# Design review: a minibinder for an Evansella DUF952 protein

A tyrosine in a loop is the landmark of this site on the DUF952 domain-containing protein from Evansella, offering its aromatic ring to a helical minibinder of 63 residues. Every structure and every effect on binding described here is computed, not measured.

Target sequence: MIYHLLEKQEWEKAIQNDMYWPSSLDNEGFIHCSTWEQIIRIGDSLFPKEAQLILLKINSQELESLVVYEDLTESGEMFPHIYGHLNLDAVKSIVEVTRNEAGKLQLINQIDAV

Starting binder sequence: SDERRELRRLFVEFQRLVRENPDRDHRRAQREVKELVEDWQRQGGADIREVIRQLRERIEQIR

Modelled complex:
Amino acid sequence: MIYHLLEKQEWEKAIQNDMYWPSSLDNEGFIHCSTWEQIIRIGDSLFPKEAQLILLKINSQELESLVVYEDLTESGEMFPHIYGHLNLDAVKSIVEVTRNEAGKLQLINQIDAV
Amino acid sequence: SDERRELRRLFVEFQRLVRENPDRDHRRAQREVKELVEDWQRQGGADIREVIRQLRERIEQIR
């Protein structure tokens, strides 16, 4: 399983359009993903405190696009990158994310994906 | 390394070609490239030049 953190409104648009095409795909050539451990450690810092977030749980074996683990920032750890579109049927569940007053992410409820 | 940078450029080029031709069925090419790169990663990144060669061939087949 790999994970993708995004703004709730972007996911709502993706469901409505039956297509998810984040700007990173055009700008960098891939979609930024994380392992679970990476989400727990750095997920708080990826988005502004005000952002309403959704965490996608993705079965990488069901992805049509190539997944490559890379350390492009020379941080010492590999991050999974999806080089291409995210076929929505690979999304196994959606986890609602809230922030407490300190801005830390708190995972609330798993929602069944389409 | 120069080879790892070249491999990344080929990943991006493959993605771009698939995106630019949305009406074509790329499923076989995507599956073959995915398998090639997954095998390469499972082997710890060995034989990078062979992966580059094979990826270039796949790209030319769909160009």

That tyrosine is the target's Tyr83, and Phe11, Val12 and Gln15 of the binder's first helix gather around it. Phe11 also meets target Leu66 and Val68, and Gln15 meets target Gly84. On the same helix, Arg4 forms a salt bridge with target Glu70, Arg8 rests on target Leu72, and Arg19 lies against target Trp21 while pairing with target Asp26.

On the binder's second helix, Lys34 hydrogen-bonds to the backbone of target Leu63, and Val37 sits against target Leu66. Binder Gln41 lies over target Val68 and hydrogen-bonds to the backbone of the flanking Val67 and Tyr69. This binder is the first working design.

## 1. R19F/Q41F

With phenylalanine replacing both Arg19 and Gln41, the design is expected to be a much weaker binder. It has no reliable modelled placement, so the new contacts are unknown. Phenylalanine can supply neither the salt bridge to target Asp26 nor the hydrogen bonds to the target strand, and either loss could matter. Neither change is kept.

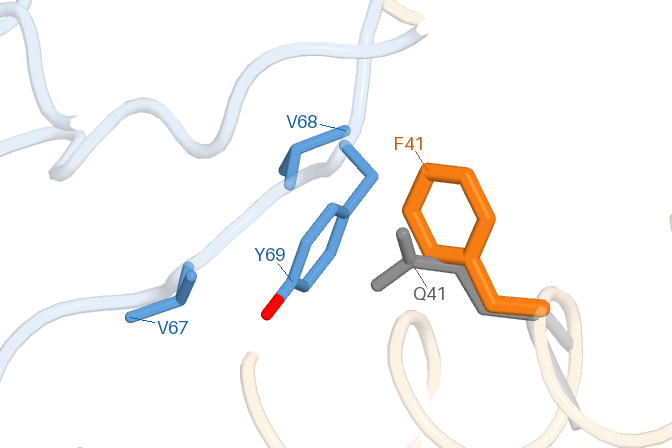
Q41F is laid onto the earlier pose, with the old side chain gray, the new one orange, and target Val67, Val68 and Tyr69 blue. In every panel, a dashed line is a polar contact in that particular model; a bond that most other predictions lack is treated as absent in the text.

## 2. Q15H

Histidine replaces Gln15 in the binder's first helix, and predicted affinity is lower. Glutamine lies against target Tyr83 and Gly84, but the histidine variant cannot be placed with confidence, so contacts do not explain the drop. The working design stays as it is.

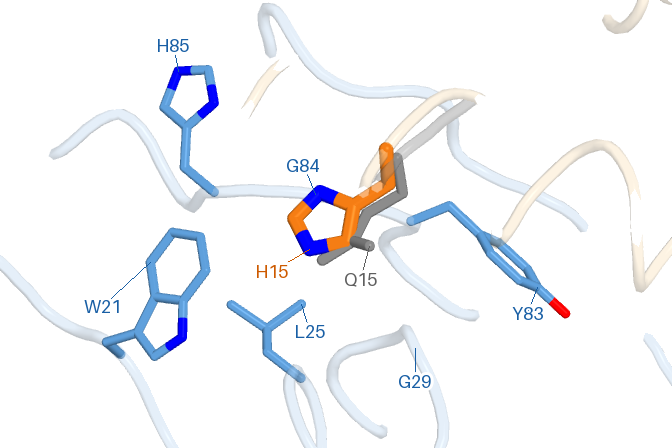
Q15H is shown among target Trp21, Leu25, Gly29, Tyr83, Gly84 and His85.

## 3. R4M

Changing binder Arg4 to methionine is expected to hurt. Methionine is long and flexible but uncharged, so it cannot reproduce the salt bridge with target Glu70. That loss is a plausible cause, although the variant's position on the target is uncertain. Arg4 stays.

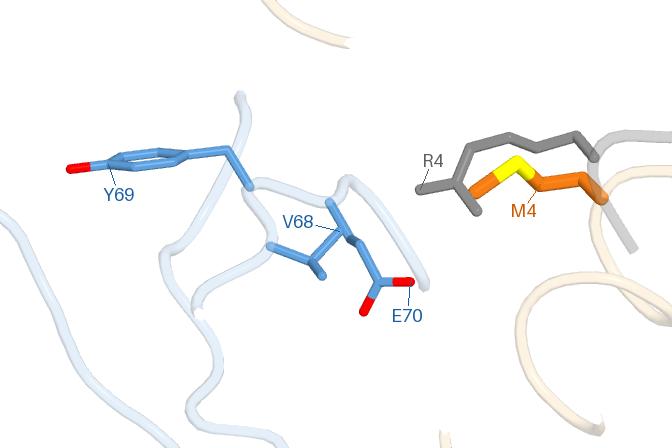
R4M appears beside target Val68, Tyr69 and Glu70.

## 4. F11Y/V37L

Binder Phe11 becomes tyrosine and Val37 becomes leucine, and predicted binding is greatly reduced. The original residues converge on target Leu66 from different helices, with Phe11 also reaching target Val68 and Tyr83. An added hydroxyl or a longer aliphatic side chain may fit this hydrophobic patch poorly. No dependable complex emerges and the effects cannot be separated, so the cause stays open. Both changes are dropped.

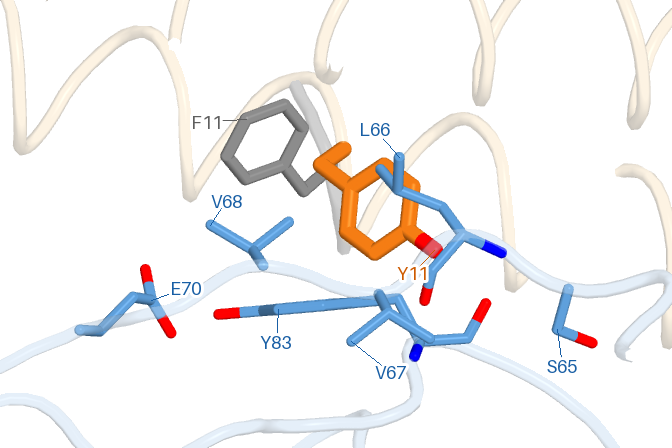
F11Y is overlaid on the earlier pose near target residues including Leu66, Val68 and Tyr83.

## 5. G45Y

Tyrosine replaces Gly45 in the loop after the binder's second helix, and predicted affinity is higher. Glycine makes no lasting contact, whereas tyrosine reaches target Met78 and hydrogen-bonds to the backbone of target Tyr69. Binder Val33 also comes to rest on target Leu66. The new side chain appears to extend the interface along the strand that binder Gln41 already holds. G45Y enters the working design.

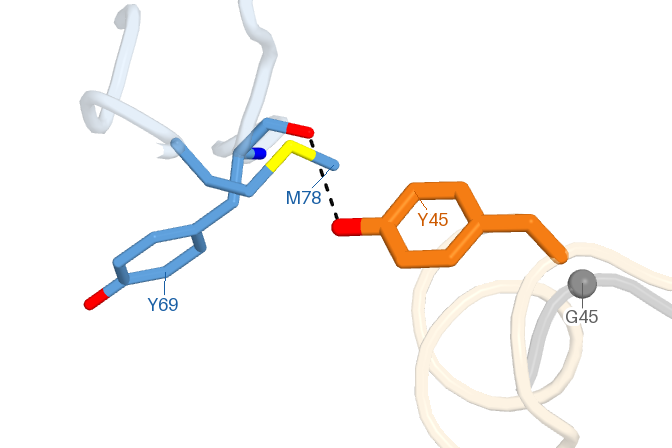
G45Y is shown with target Tyr69 and Met78.

## 6. Q15I

Isoleucine in place of binder Gln15 is expected to hurt considerably. It touches target Tyr83 and Gly84 just as glutamine does, but binder Val33 loses its contact with target Leu66. The local contacts do not explain so large a drop, though a branched, nonpolar residue may be a poor partner for the loop's polar backbone. The change is discarded.

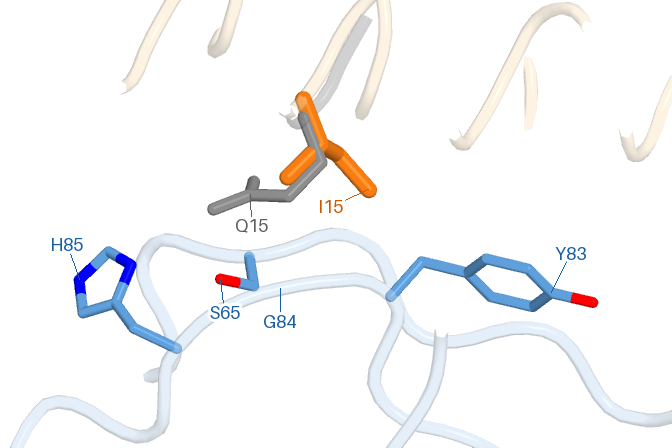
Q15I appears with target Ser65, Tyr83, Gly84 and His85.

## 7. Q41R

When arginine replaces binder Gln41, predicted affinity is far lower. Glutamine's amide can both donate and accept hydrogen bonds, which suits the backbone of target Val67 and Tyr69. Arginine's side chain is longer, charged and only a donor, so it probably cannot make the same pairing. The variant finds no convincing position on the target, and Gln41 is retained.

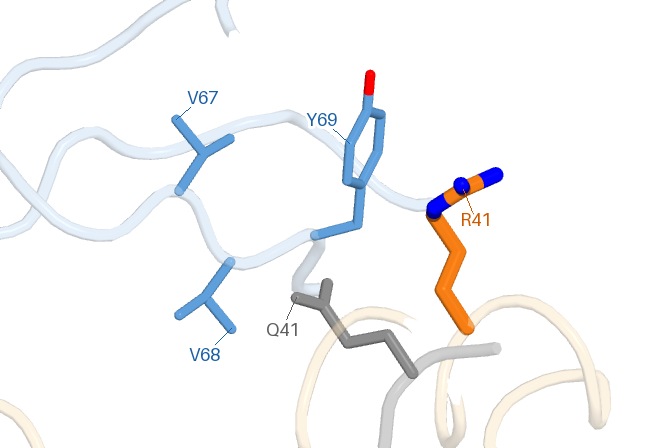
Q41R is drawn beside target Val67, Val68 and Tyr69.

## 8. F11N/Q41I

This design puts asparagine at binder position 11 and isoleucine at 41, and it is expected to be a far weaker binder. Asn11 hydrogen-bonds to the backbone of target Tyr83 but gives up the phenyl ring's hydrophobic contacts. Ile41 only grazes target Leu66 and Val68, and the hydrogen bonds to the strand disappear.

Elsewhere, binder Val12 and Gln15 leave target Tyr83, and binder Val33 leaves target Leu66. Binder Arg8 picks up target Glu28, Phe30 and Glu70, apparently without making up for the losses. Either change could be responsible, and neither is carried forward.

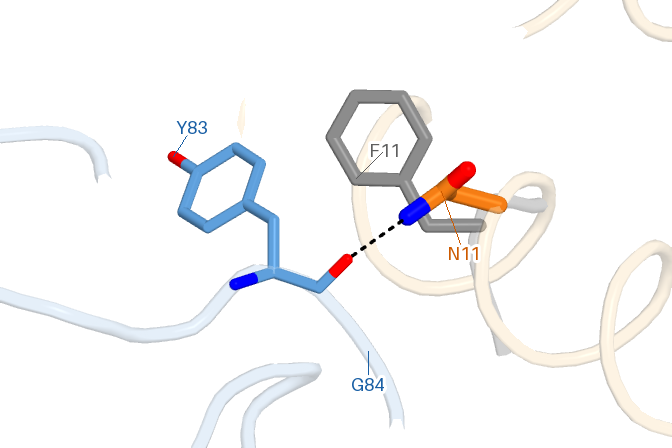
F11N is shown near target Tyr83 and Gly84, with the old binder laid onto the new pose.

## 9. Y45F

Predicted binding is reduced when binder Tyr45 becomes phenylalanine. The ring still lies on target Met78, but the hydrogen bond to the backbone of target Tyr69 is gone. Because the two residues differ only by a hydroxyl, the comparison suggests that this bond contributes something beyond the ring's packing. Tyr45 stays.

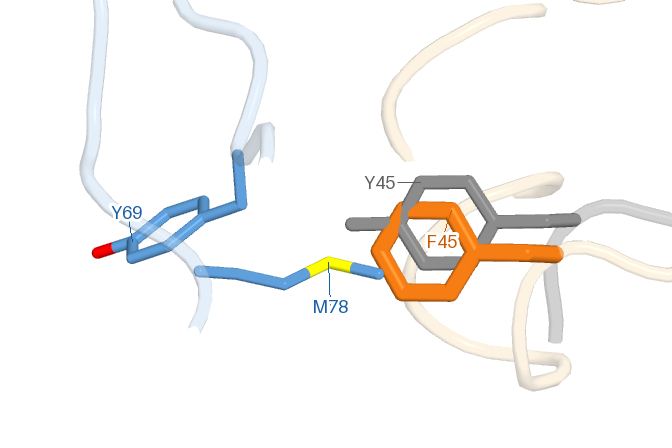
Y45F appears next to target Tyr69 and Met78.

## 10. V37I

Exchanging Val37 for isoleucine in the binder's second helix is expected to hurt. Both residues touch target Leu66, so the contacts alone give no reason. Valine may already fill the available space, leaving little room for another carbon. The working design keeps it.

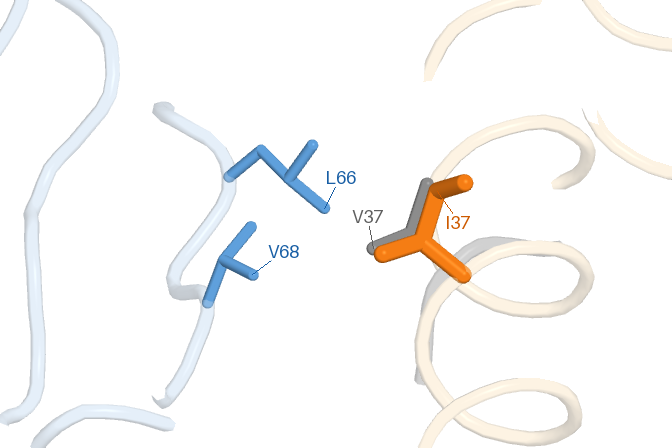
V37I is shown with target Leu66 and Val68.

## 11. W40Q

Glutamine replaces binder Trp40, and predicted affinity is much lower. Tryptophan only brushes target Val68, and glutamine makes no persistent contact. The larger losses are elsewhere: binder Tyr45 lets go of target Tyr69 and Met78, and binder Val33 comes off target Leu66. The bulky indole may therefore brace the second helix and the following loop in their binding arrangement. Trp40 is retained.

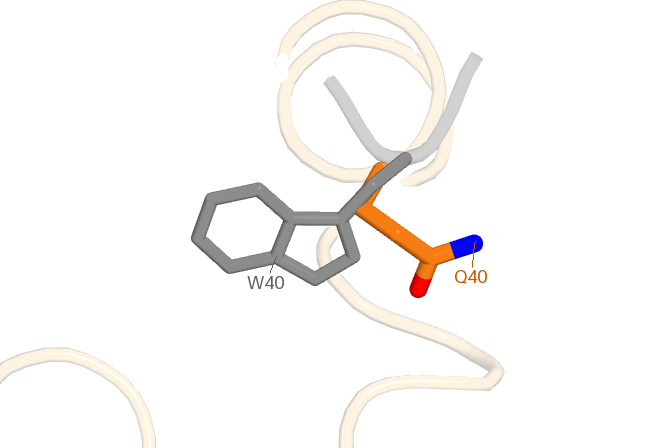
W40Q is shown with the old binder laid onto the new pose and no target residue near enough to draw.

## 12. V37Q

With glutamine instead of binder Val37, predicted binding is sharply reduced. Glutamine still touches target Leu66, but the binder shifts. Its Phe11 leaves target Leu66 and Val68, its Arg8 moves from target Leu72 to Glu28 and Gly29, and its Arg4 meets target Tyr83. A longer, polar residue seems to disrupt the hydrophobic patch. As with isoleucine, the result points to a space suited to valine, which stays.

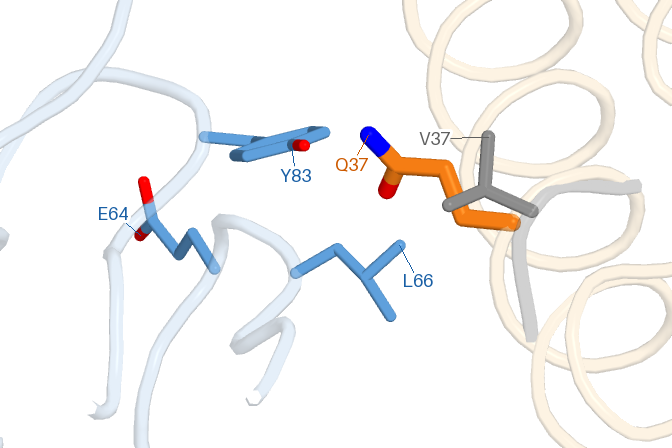
V37Q appears with target Glu64, Leu66 and Tyr83, with the old binder superimposed on the new pose.

## 13. R19I/Q41V

Isoleucine at binder position 19 together with valine at 41 is expected to hurt badly. In the working design, Arg19 rests on target Trp21 and Gln41 bonds to the target strand, while the variant has no trustworthy placement. Valine's side chain cannot form those hydrogen bonds, a likely cause given the other results at 41, but Ile19's share is unknown. Both changes are set aside.

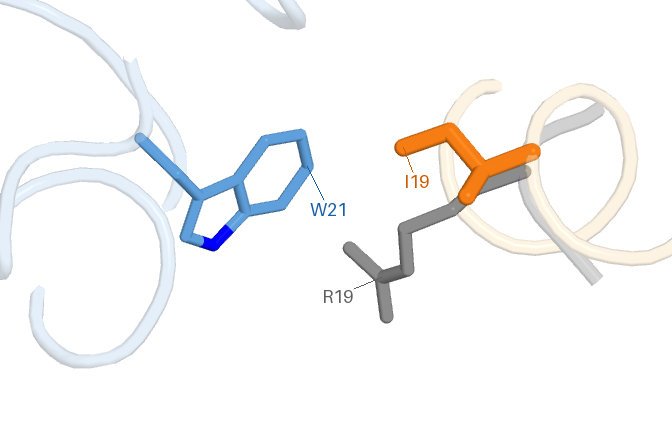
R19I is laid onto the earlier pose beside target Trp21.

## 14. Q15N

Shortening binder Gln15 to asparagine gives a much lower predicted affinity. The amide is preserved but sits one carbon closer to the helix, perhaps too far back to lie against target Tyr83 and Gly84. The modelled complex is too uncertain to confirm this, and the change is not adopted.

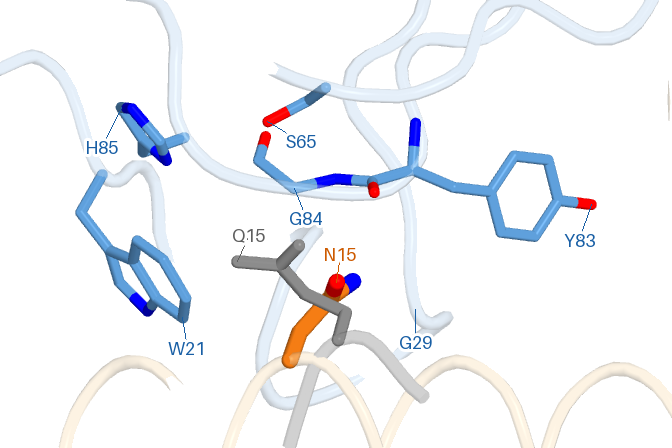
Q15N is drawn among target residues including Trp21, Tyr83, Gly84 and His85.

## 15. Q15H/A46R

Histidine replaces binder Gln15 and arginine replaces Ala46, and the design is expected to be a stronger binder. His15 keeps the contact with target Gly84, trades target Tyr83 for Trp21, and hydrogen-bonds to the backbone of target His85. A flat ring with polar nitrogens plausibly suits this mix of aromatic surface and backbone. Position 46, in the binder's loop, has no stable target contact before or after.

Histidine cannot take sole credit, since Q15H alone is expected to hurt in design 2. The difference could come from binder Arg46, from the Tyr45 acquired since, or from both. The two changes join the working design together.

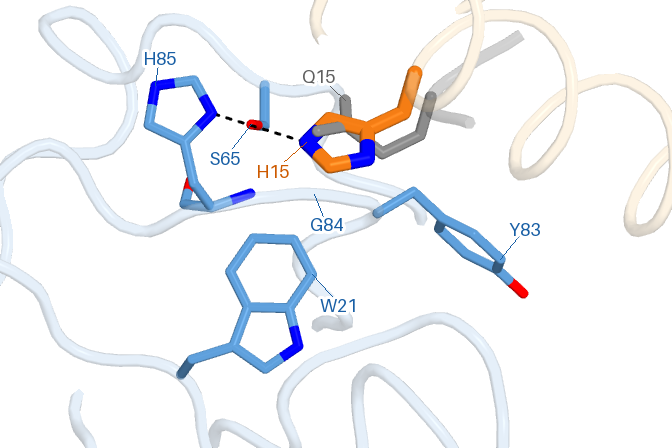
Q15H is shown with target Trp21, Ser65, Tyr83, Gly84 and His85.

## 16. E35Q

Binder Glu35 becomes glutamine, and predicted binding is essentially unchanged. Neither residue steadily engages the target from this spot on the second helix, so the negative charge appears to matter little to the interface. The working design keeps Glu35.

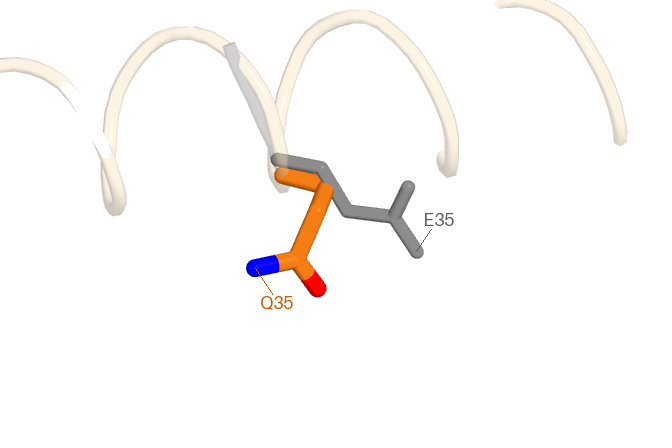
E35Q is shown with no target residue close enough to be drawn.

## 17. R19V

Valine in place of binder Arg19 is expected to help. Both residues lie against target Trp21, and arginine's initial salt bridge to target Asp26 is already absent from the working design. A compact hydrophobic side chain may cover the indole with less loss of flexibility, though the contacts alone do not show why it is preferred. The earlier phenylalanine and isoleucine at this position each came with a change at binder Gln41, so they do not test this idea. R19V is kept.

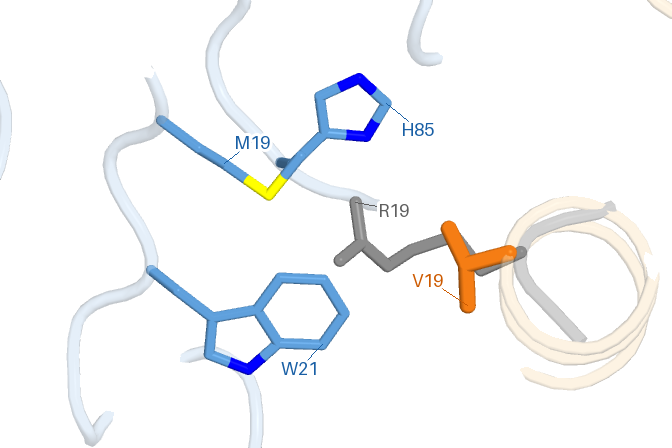
R19V appears beside target Met19, Trp21 and His85.

## The resulting binder

Design 17 is the best overall. It carries Q15H/R19V/G45Y/A46R, its interface is modelled with confidence, and its predicted affinity is far higher than that of the starting binder.

Final binder sequence: SDERRELRRLFVEFHRLVVENPDRDHRRAQREVKELVEDWQRQGYRDIREVIRQLRERIEQIR

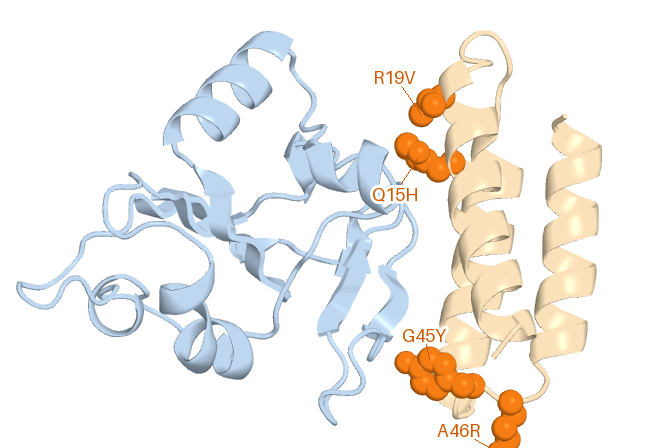
The whole final complex shows the target in pale blue and the binder in pale orange, with side chains that differ from the start as orange spheres.

## What this target wants from a binder

The predictions favor a closely fitted hydrophobic center over target Leu66, Val68 and Tyr83, supplied by binder Phe11, Val12, Val33 and Val37. Valine is preferred at 37 over both isoleucine and glutamine. Phenylalanine looks the safest choice at 11, although its replacements were only tried alongside other changes.

Around that center, they favor side chains that hydrogen-bond to the target's backbone. Binder Gln41 pairs with target Val67 and Tyr69, and every design that replaces it has much lower predicted affinity. Binder Tyr45 offers a hydroxyl to target Tyr69 and a ring to target Met78. Binder Lys34, never varied, holds the backbone of target Leu63.

Near target Trp21, the favored binder residues are Val19 and His15, the latter bonding to both the backbone and the side chain of target His85 in the final model. Histidine is supported only in the company of binder Tyr45 and Arg46, while isoleucine and asparagine at 15 are strongly disfavored.

Finally, the predictions favor keeping binder Arg4 opposite target Glu70 and keeping binder Trp40 despite its slight direct contact. They argue against enlarging position 37, putting polar groups into the hydrophobic center, and trading hydrogen bonds to the target strand for nonpolar contact.